# Mutating a minibinder against phosphopantetheine adenylyltransferase

The target was phosphopantetheine adenylyltransferase from Bacillota.

Target sequence: MHNKCVFAGTFDPPTAGHEKVVSVCLKMFDEVVVAVMTNGGKTPLLTVEERLSLLNKLYAGESRVKVISFGGAAVDLLERENTVFYVRGVRNTVDFEYENLDRFASKKLKKDMVTIYIPAEQEDLHISSTLVRNSVKFGKDFKGLVPAKIAEDLAAILKNK

Starting minibinder sequence: GRRRRSFFFVLVQRDPGGSDVPRLRKRDDTGDEEAAREALREGFREFLDLRRRAPDDAELVFVYADSEPTLDAVLAVVARFLRSDR

Here is the predicted structure of the unmutated complex.
Amino acid sequence: MHNKCVFAGTFDPPTAGHEKVVSVCLKMFDEVVVAVMTNGGKTPLLTVEERLSLLNKLYAGESRVKVISFGGAAVDLLERENTVFYVRGVRNTVDFEYENLDRFASKKLKKDMVTIYIPAEQEDLHISSTLVRNSVKFGKDFKGLVPAKIAEDLAAILKNK
Amino acid sequence: GRRRRSFFFVLVQRDPGGSDVPRLRKRDDTGDEEAAREALREGFREFLDLRRRAPDDAELVFVYADSEPTLDAVLAVVARFLRSDR
């Protein structure tokens, strides 16, 4: 049977943490939909097109990963992709509390929804898009926080801003 | 009254040395959504304790299922994870 999951986030920018979540998903599923969610209120560091470009480069050699953008709620995306499996990365109890609340709200709208939580490894608990964005803001090196394959691409995008 | 349901916590640890049996925990919950969230929070704390004690190269997944059909779907993907190459 073909199994598919949805891994949704802002990916602003994509991080090494996101990459590790996808690597675990590829051990569980035939297809992983990586969805850049566009319905946030905050001004992003990267445009949707820039985020998609980075993710498409990251997964260019991996046909099991589909990269998309999506403007609706996560439950609408699960319906569109015809899957029940929703994946979230979690680093700590604060992440979990947020995701737990969101899951119970979403479950009311999609009863068959299944949420899989993939924890960050101990050595990666510090990695987040917020840390990358702050490192950029203060002129600090971010290369260890993002996938090696796209680190130079991200740097180039940021120079042209 | 309050809705009753059973929760299943599936804690999966995959070591290089090869633990391949998921740890399944069942909880009965007679409460409302707040009680269900609290039960899941307790399960997640158990998972964090597992992560702290696990070998550095262990791969870990935490999954929650709130019905028998949901549990079947979860166990299928967990079985695939356990059979996969590192």

All structures and binding changes described here came from computational prediction, and none was measured.

## F44W+R80F

Relative to the starting design, which served as the first reference, F44W+R80F probably bound worse. In the binder's first helix, Phe44 lay against the target's Val90, Thr93 and Phe96. Tryptophan kept those neighbours and added a hydrogen bond to Thr93.

In the second helix, Arg80 had rested on the target's Met28, Phe29 and Asp30, forming a salt bridge with the aspartate. Phenylalanine gave up that bridge and touched only Lys27 and Met28. Losing the charge pair may have hurt, but the two mutations were not tested separately. Neither was kept.

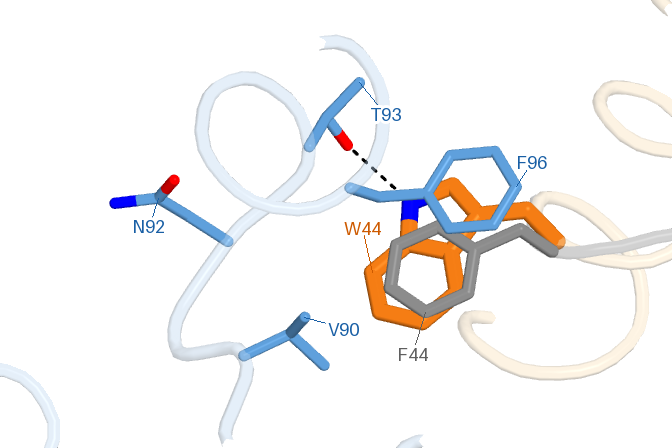
F44W beside Val90, Asn92, Thr93 and Phe96, with the old side chain in gray, the new one in orange and these target residues in blue. In every panel, a dashed line is a polar contact in that particular model; the text goes by what most predictions agree on, which may be fewer bonds.

## R41E

R41E was predicted to leave the binder neither more nor less potent at binding the target. Arg41, in the first helix, had formed a salt bridge with the target's Glu97. Glutamate put a negative charge beside that same acid, while also leaning on the target's Phe96.

Trading attraction for repulsion would usually carry a cost. Perhaps the bridge was worth little, or perhaps added contacts, including one between binder Leu48 and target Asn92, made up for it. The reference kept Arg41.

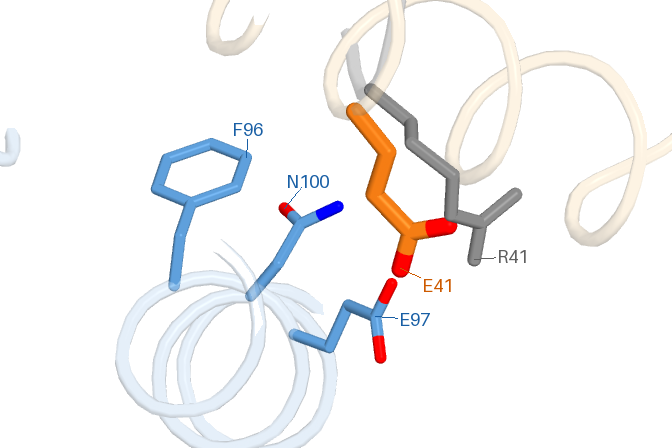
R41E with the target's Phe96, Glu97 and Asn100.

## L60P

By the model's reckoning, the L60P candidate was a weaker binder than the reference. Leu60, in the binder's third strand, only grazed the target's Ile118 and Pro119, and proline still brushed Pro119. Elsewhere, binder Arg51 lost a hydrogen bond to the backbone of target Arg91.

With so little side-chain contact at stake, the likelier cause was backbone shape. Proline lacks an amide hydrogen and fits poorly in most strands, and this strand paired with the target close by, through binder Phe62 and target Tyr117. Leucine stayed.

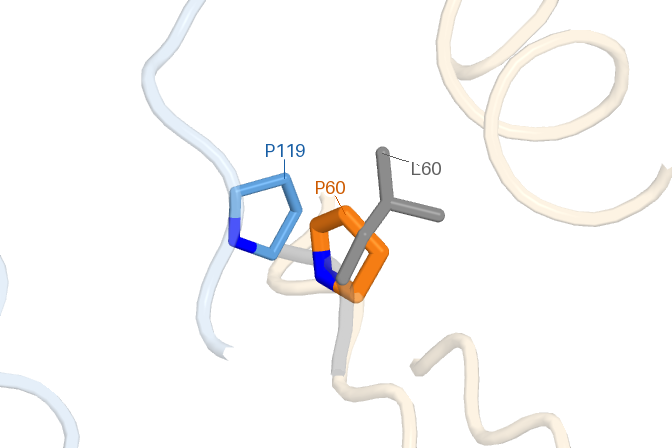
L60P next to the target's Pro119.

## F81E

The likely effect of F81E was much weaker binding. Phe81, in the binder's second helix, nestled against the target's Val24, Lys27 and Met28. With glutamate there, the model could not place the binder reliably, so there were no new contacts to inspect.

Valine, methionine and the hydrocarbon stem of lysine make a greasy surface, which plausibly suited an aromatic ring far better than a carboxylate that prefers water. The mutation was discarded.

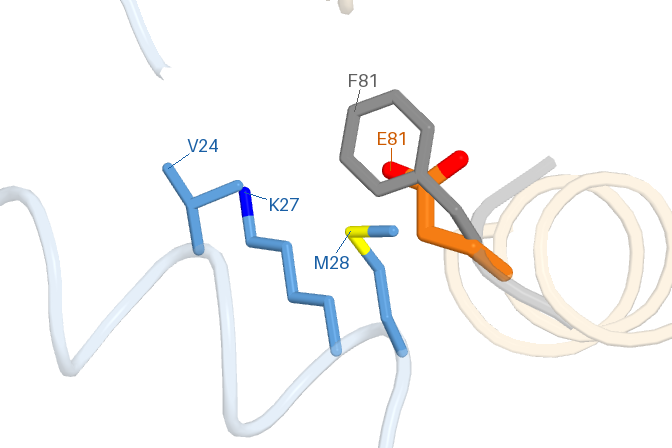
The site of F81E, with the target's Val24, Lys27 and Met28.

## R86D

Our model suggested that R86D enhanced recognition of the target. Arg86, the binder's last residue, sat in a loop and made only glancing contact with the target's Lys27. Aspartate reversed the charge and formed a salt bridge with that lysine.

Replacing a like charge with a complementary one probably explained the gain, which came even though binder Leu40 lost contact with target Asn100 and binder Arg51 lost its hydrogen bond to target Arg91. This candidate became the reference.

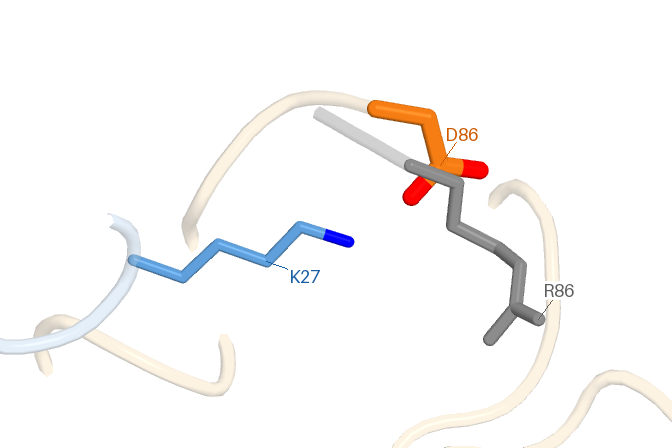
R86D beside the target's Lys27.

## D66E+F81L

Compared with the new reference, D66E+F81L probably bound far worse. At binder position 66, in the loop after the third strand, glutamate preserved aspartate's salt bridge with the target's Lys107 and also lay against that side chain. At position 81, leucine still met the target's Lys27 and Met28 but no longer reached Val24.

Binder Ala36 also lost target Phe104, and gains elsewhere, including a backbone hydrogen bond from binder Tyr64 to target Thr115, did not compensate. Poorer coverage of Val24 was a reasonable suspect, though the pairing left the cause open. Both mutations were dropped.

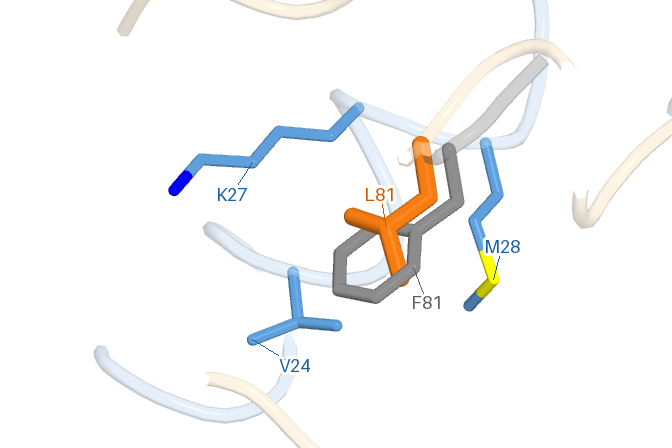
F81L against the target's Val24, Lys27 and Met28.

## L40F+R80V

In the prediction, L40F+R80V rendered the binder less potent at binding the target. Leu40, in the first helix, touched the target's Phe96 and Phe104. The larger phenylalanine kept both and extended to Asn100, Arg103 and Tyr117.

Meanwhile, shortening binder Arg80 to valine removed its salt bridge with target Asp30 and its contact with Phe29, leaving only Met28. That loss may have outweighed the added packing, or the new ring may have crowded its site. A wider footprint at one position did not ensure a better candidate, and the reference stood.

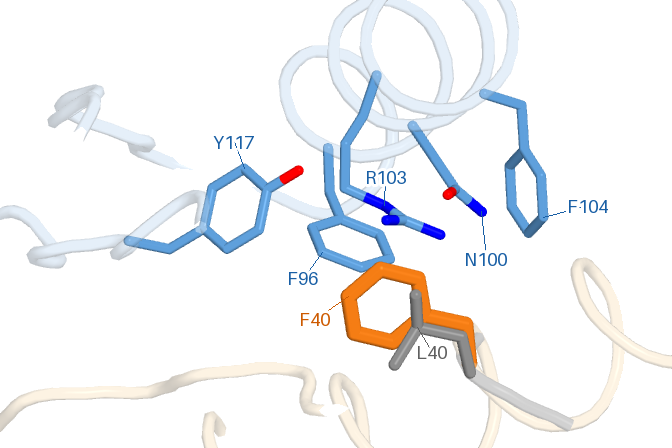
L40F among the target's Phe96, Asn100, Arg103, Phe104 and Tyr117.

## R14L

The model judged the R14L candidate a much weaker binder than the reference. Arg14, in the binder's first strand, sat near the target's Lys27, an apparently unfavorable meeting of positive charges. Leucine removed it and made no lasting contact with the target. Binder Asp86 settled against Lys27, while binder Leu60 slipped off target Pro119.

These contacts did not explain so large a drop. Arginine may have helped to organize the binder itself, and it was retained.

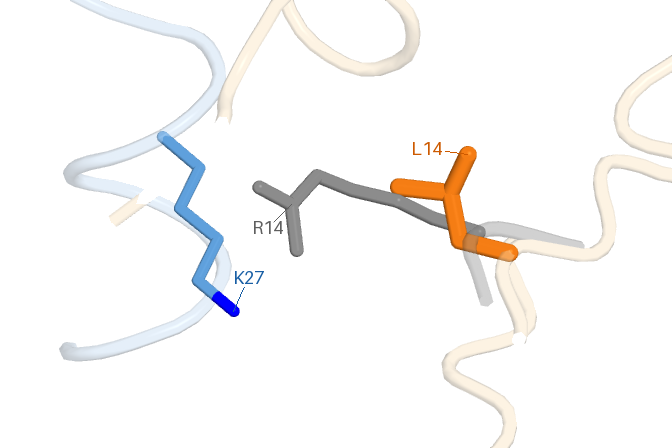
R14L near the target's Lys27.

## D66Q

The expected effect of D66Q was much stronger binding. The binder's loop residue Asp66 had formed a salt bridge with the target's Lys107, whereas neutral glutamine simply rested against it. Next door, binder Ala65 gained contact with target Val114, and binder Tyr64 made a backbone hydrogen bond with target Thr115.

A longer, uncharged side chain may have let the third strand pair more fully with the target. That backbone bond had also appeared with D66E+F81L, however, so it was no guarantee of improvement. Although binder Arg5 now approached the like-charged target Lys111, D66Q joined R86D in the reference.

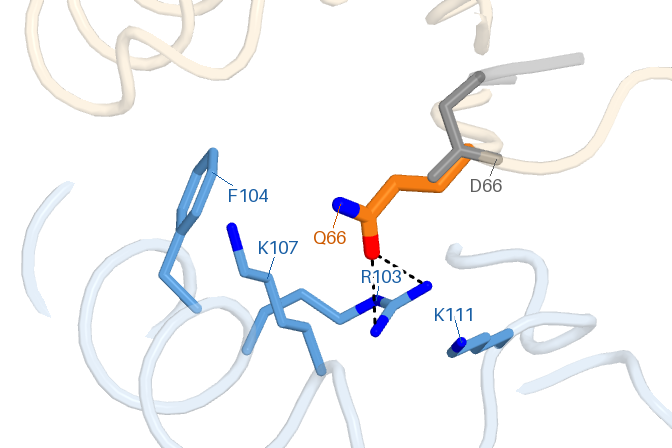
D66Q with the target's Arg103, Phe104, Lys107 and Lys111.

## F81Q

Our model suggested that F81Q severely hindered recognition of the target. The binder's Phe81 had covered target Val24, Lys27 and Met28, and with glutamine in its place no trustworthy arrangement of the complex emerged.

Glutamine resembles glutamate in shape but is neutral, so negative charge alone was unlikely to explain the earlier F81E result. Loss of the large nonpolar ring fitted both cases. Phe81 remained.

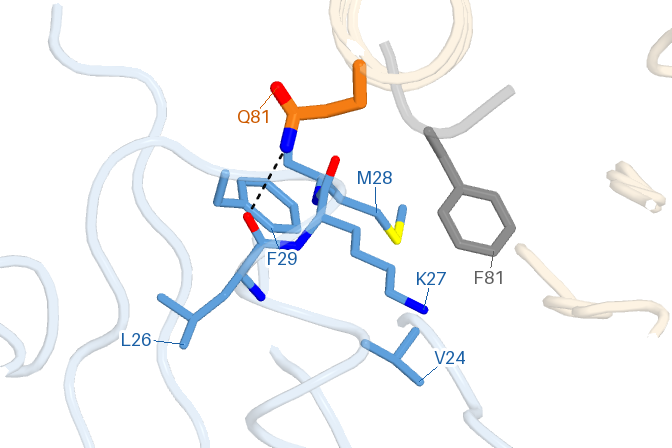
The site of F81Q, with the target's Val24, Leu26, Lys27, Met28 and Phe29.

## F81M

Relative to the reference, F81M probably bound far worse. Methionine kept contact with the target's Lys27 and Met28, and its backbone formed a hydrogen bond with that of Lys27. Like leucine, though, it missed Val24. Among other shifts, binder Val61 came away from target Met28, and binder Arg51 gained a salt bridge with target Glu121.

Being hydrophobic was apparently not enough. The site seemed to need the breadth and rigidity of phenylalanine, which a flexible chain could not supply. The candidate was set aside.

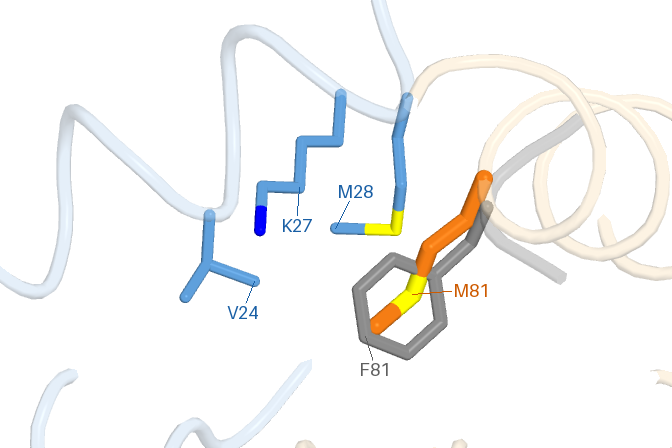
F81M alongside the target's Val24, Lys27 and Met28.

## A65I+P69S

A65I+P69S was predicted to make the binder more potent at binding the target. Ala65, at the end of the third strand, had sat against the target's Val114, yet the bulkier isoleucine only skimmed it. Position 69, early in the second helix, had no persistent target contact as either proline or serine.

The new contacts arose between them, where binder Gln66 now lay against target Arg103 and hydrogen bonded to the backbones of Lys110 and Lys111. Binder Leu60 lost its contact with target Pro119. Isoleucine favors strands and serine frees the backbone, so the pair may have reshaped the connecting loop, though neither could be credited alone. Both were carried into the reference.

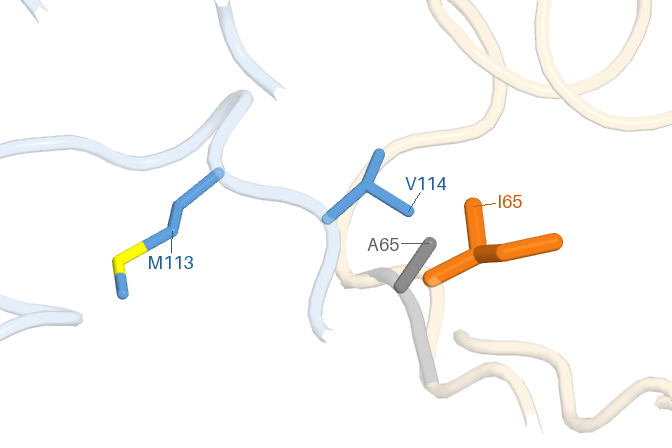
A65I beside the target's Met113 and Val114.

## Y64F

By the model's estimate, the Y64F candidate was about as good a binder as the reference. Tyr64, in the third strand, leaned on the target's Arg103 and shared a backbone hydrogen bond with Thr115. Phenylalanine preserved both and also reached target Phe104, suggesting that the hydroxyl was dispensable.

Binder Gln66 lost its newly acquired contacts, while binder Phe44 gained one with target Thr93. Either these changes balanced out or the loop contacts mattered less than they seemed to. Tyrosine was kept.

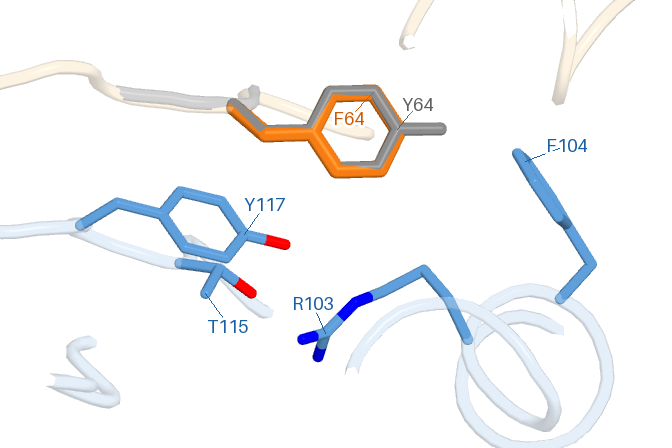
Y64F with the target's Arg103, Phe104, Thr115 and Tyr117.

## T70S

The likely result of T70S was that binding became neither stronger nor weaker. Thr70, in the binder's second helix, touched the target's Asp112 and Val114. Serine, lacking threonine's methyl group, gave up that packing and instead hydrogen bonded to the backbone of Asp112.

This looked like an even exchange of a small packing contact for a polar one. The reference retained threonine.

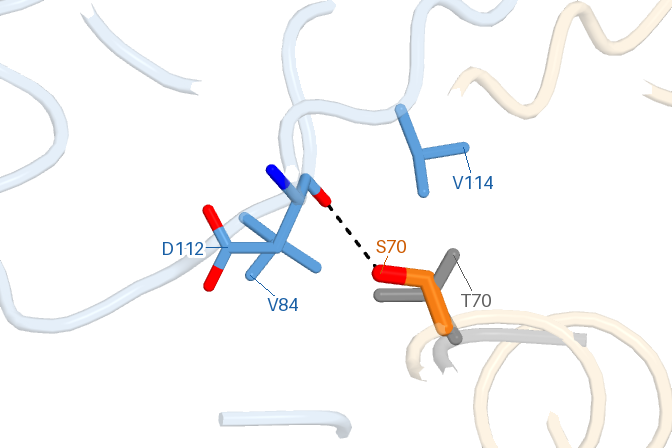
T70S near the target's Val84, Asp112 and Val114.

## A73M+S84L

Our model indicated that A73M+S84L hindered recognition of the target. Ala73, in the second helix, had only faint contact with the target's His2 and Phe85, while methionine reached out to rest on Met1 and Phe85. In the binder's tail, Ser84 had lain against target Lys27, but leucine found no stable partner. Binder Phe62 also lost contact with target Phe96.

Extra bulk may have nudged the binder out of position, or the tail may have lost a useful hold. This candidate could not distinguish the two, and neither mutation was adopted.

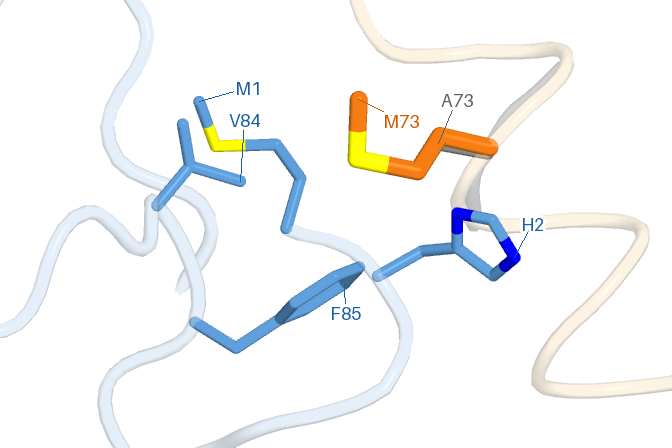
A73M with the target's Met1, His2, Val84 and Phe85.

## F81E on the updated reference

Against the updated reference, F81E probably bound far worse. Replacing the binder's Phe81 again took the ring away from target Val24, Lys27 and Met28, and again the model found no convincing way to seat the binder.

The mutations accumulated in the loop region and tail had apparently not reduced the design's dependence on this nonpolar contact. Phenylalanine stayed.

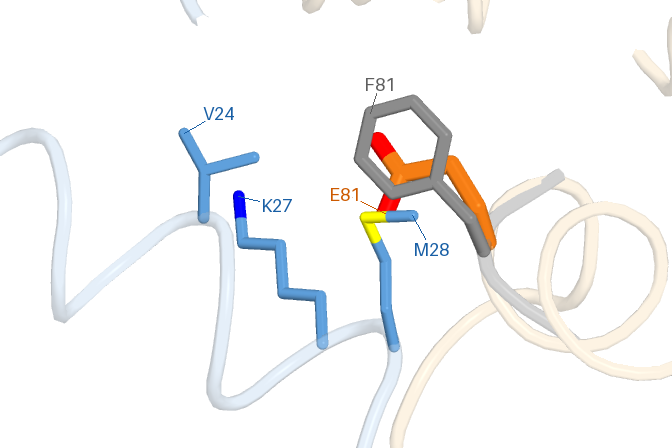
The F81E position and the target's Val24, Lys27 and Met28.

## A36F

As modelled, A36F left the binder about as potent at binding the target as before. Ala36, in the first helix, touched the target's Phe104, and phenylalanine spread across Arg103, Phe104 and Lys107.

Its neighbours adjusted. Binder Glu33 gained contact with Phe104, binder Arg37 shifted from Phe104 to target Asn100, and binder Gln66 lost its packing and hydrogen bond with Arg103. The ring seemed to redistribute interactions without a net benefit, and it was not carried forward.

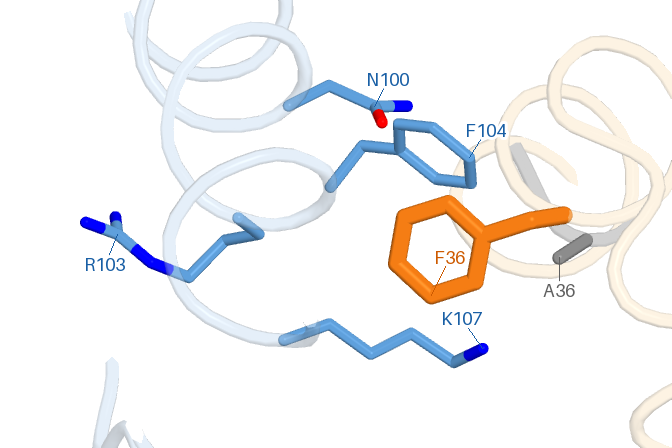
A36F among the target's Asn100, Arg103, Phe104 and Lys107.

## The final design: A65I+D66Q+P69S+R86D

The best design overall carried A65I+D66Q+P69S+R86D. It was predicted to bind far better than the starting design, and its interface was modelled with confidence.

Final sequence: GRRRRSFFFVLVQRDPGGSDVPRLRKRDDTGDEEAAREALREGFREFLDLRRRAPDDAELVFVYIQSESTLDAVLAVVARFLRSDD

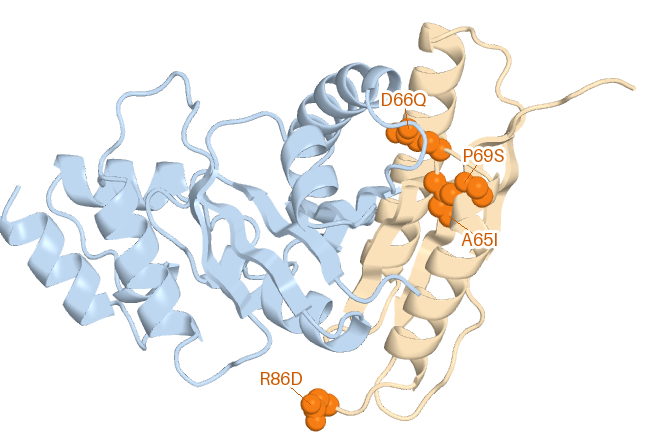
The whole final complex, with the target in pale blue, the binder in pale orange and the side chains that differ from the start as orange spheres.

## What this target wants from a binder

The predictions most clearly favored phenylalanine at binder position 81, covering the target's Val24, Lys27 and Met28. Binder Leu40, Phe44 and Phe62 formed another nonpolar cluster around target Phe96, although their individual contributions were not isolated. The third strand paired with the target's backbone through binder Phe62 and Tyr64, and either tyrosine or phenylalanine served at position 64.

Around that core, the predictions favored neutral glutamine over aspartate at binder position 66, isoleucine at 65 together with serine at 69, and an acidic residue at 86 near target Lys27. They also supported keeping Arg14 and, less certainly, Arg80 opposite target Asp30, since Arg80 was only ever replaced alongside another mutation. Binder positions 36, 41 and 70 tolerated the changes tried without benefiting from them.

The changes to avoid, on these predictions, were proline at position 60 in the pairing strand, leucine in place of Arg14, and above all a charged, polar or flexible substitute for the ring of Phe81.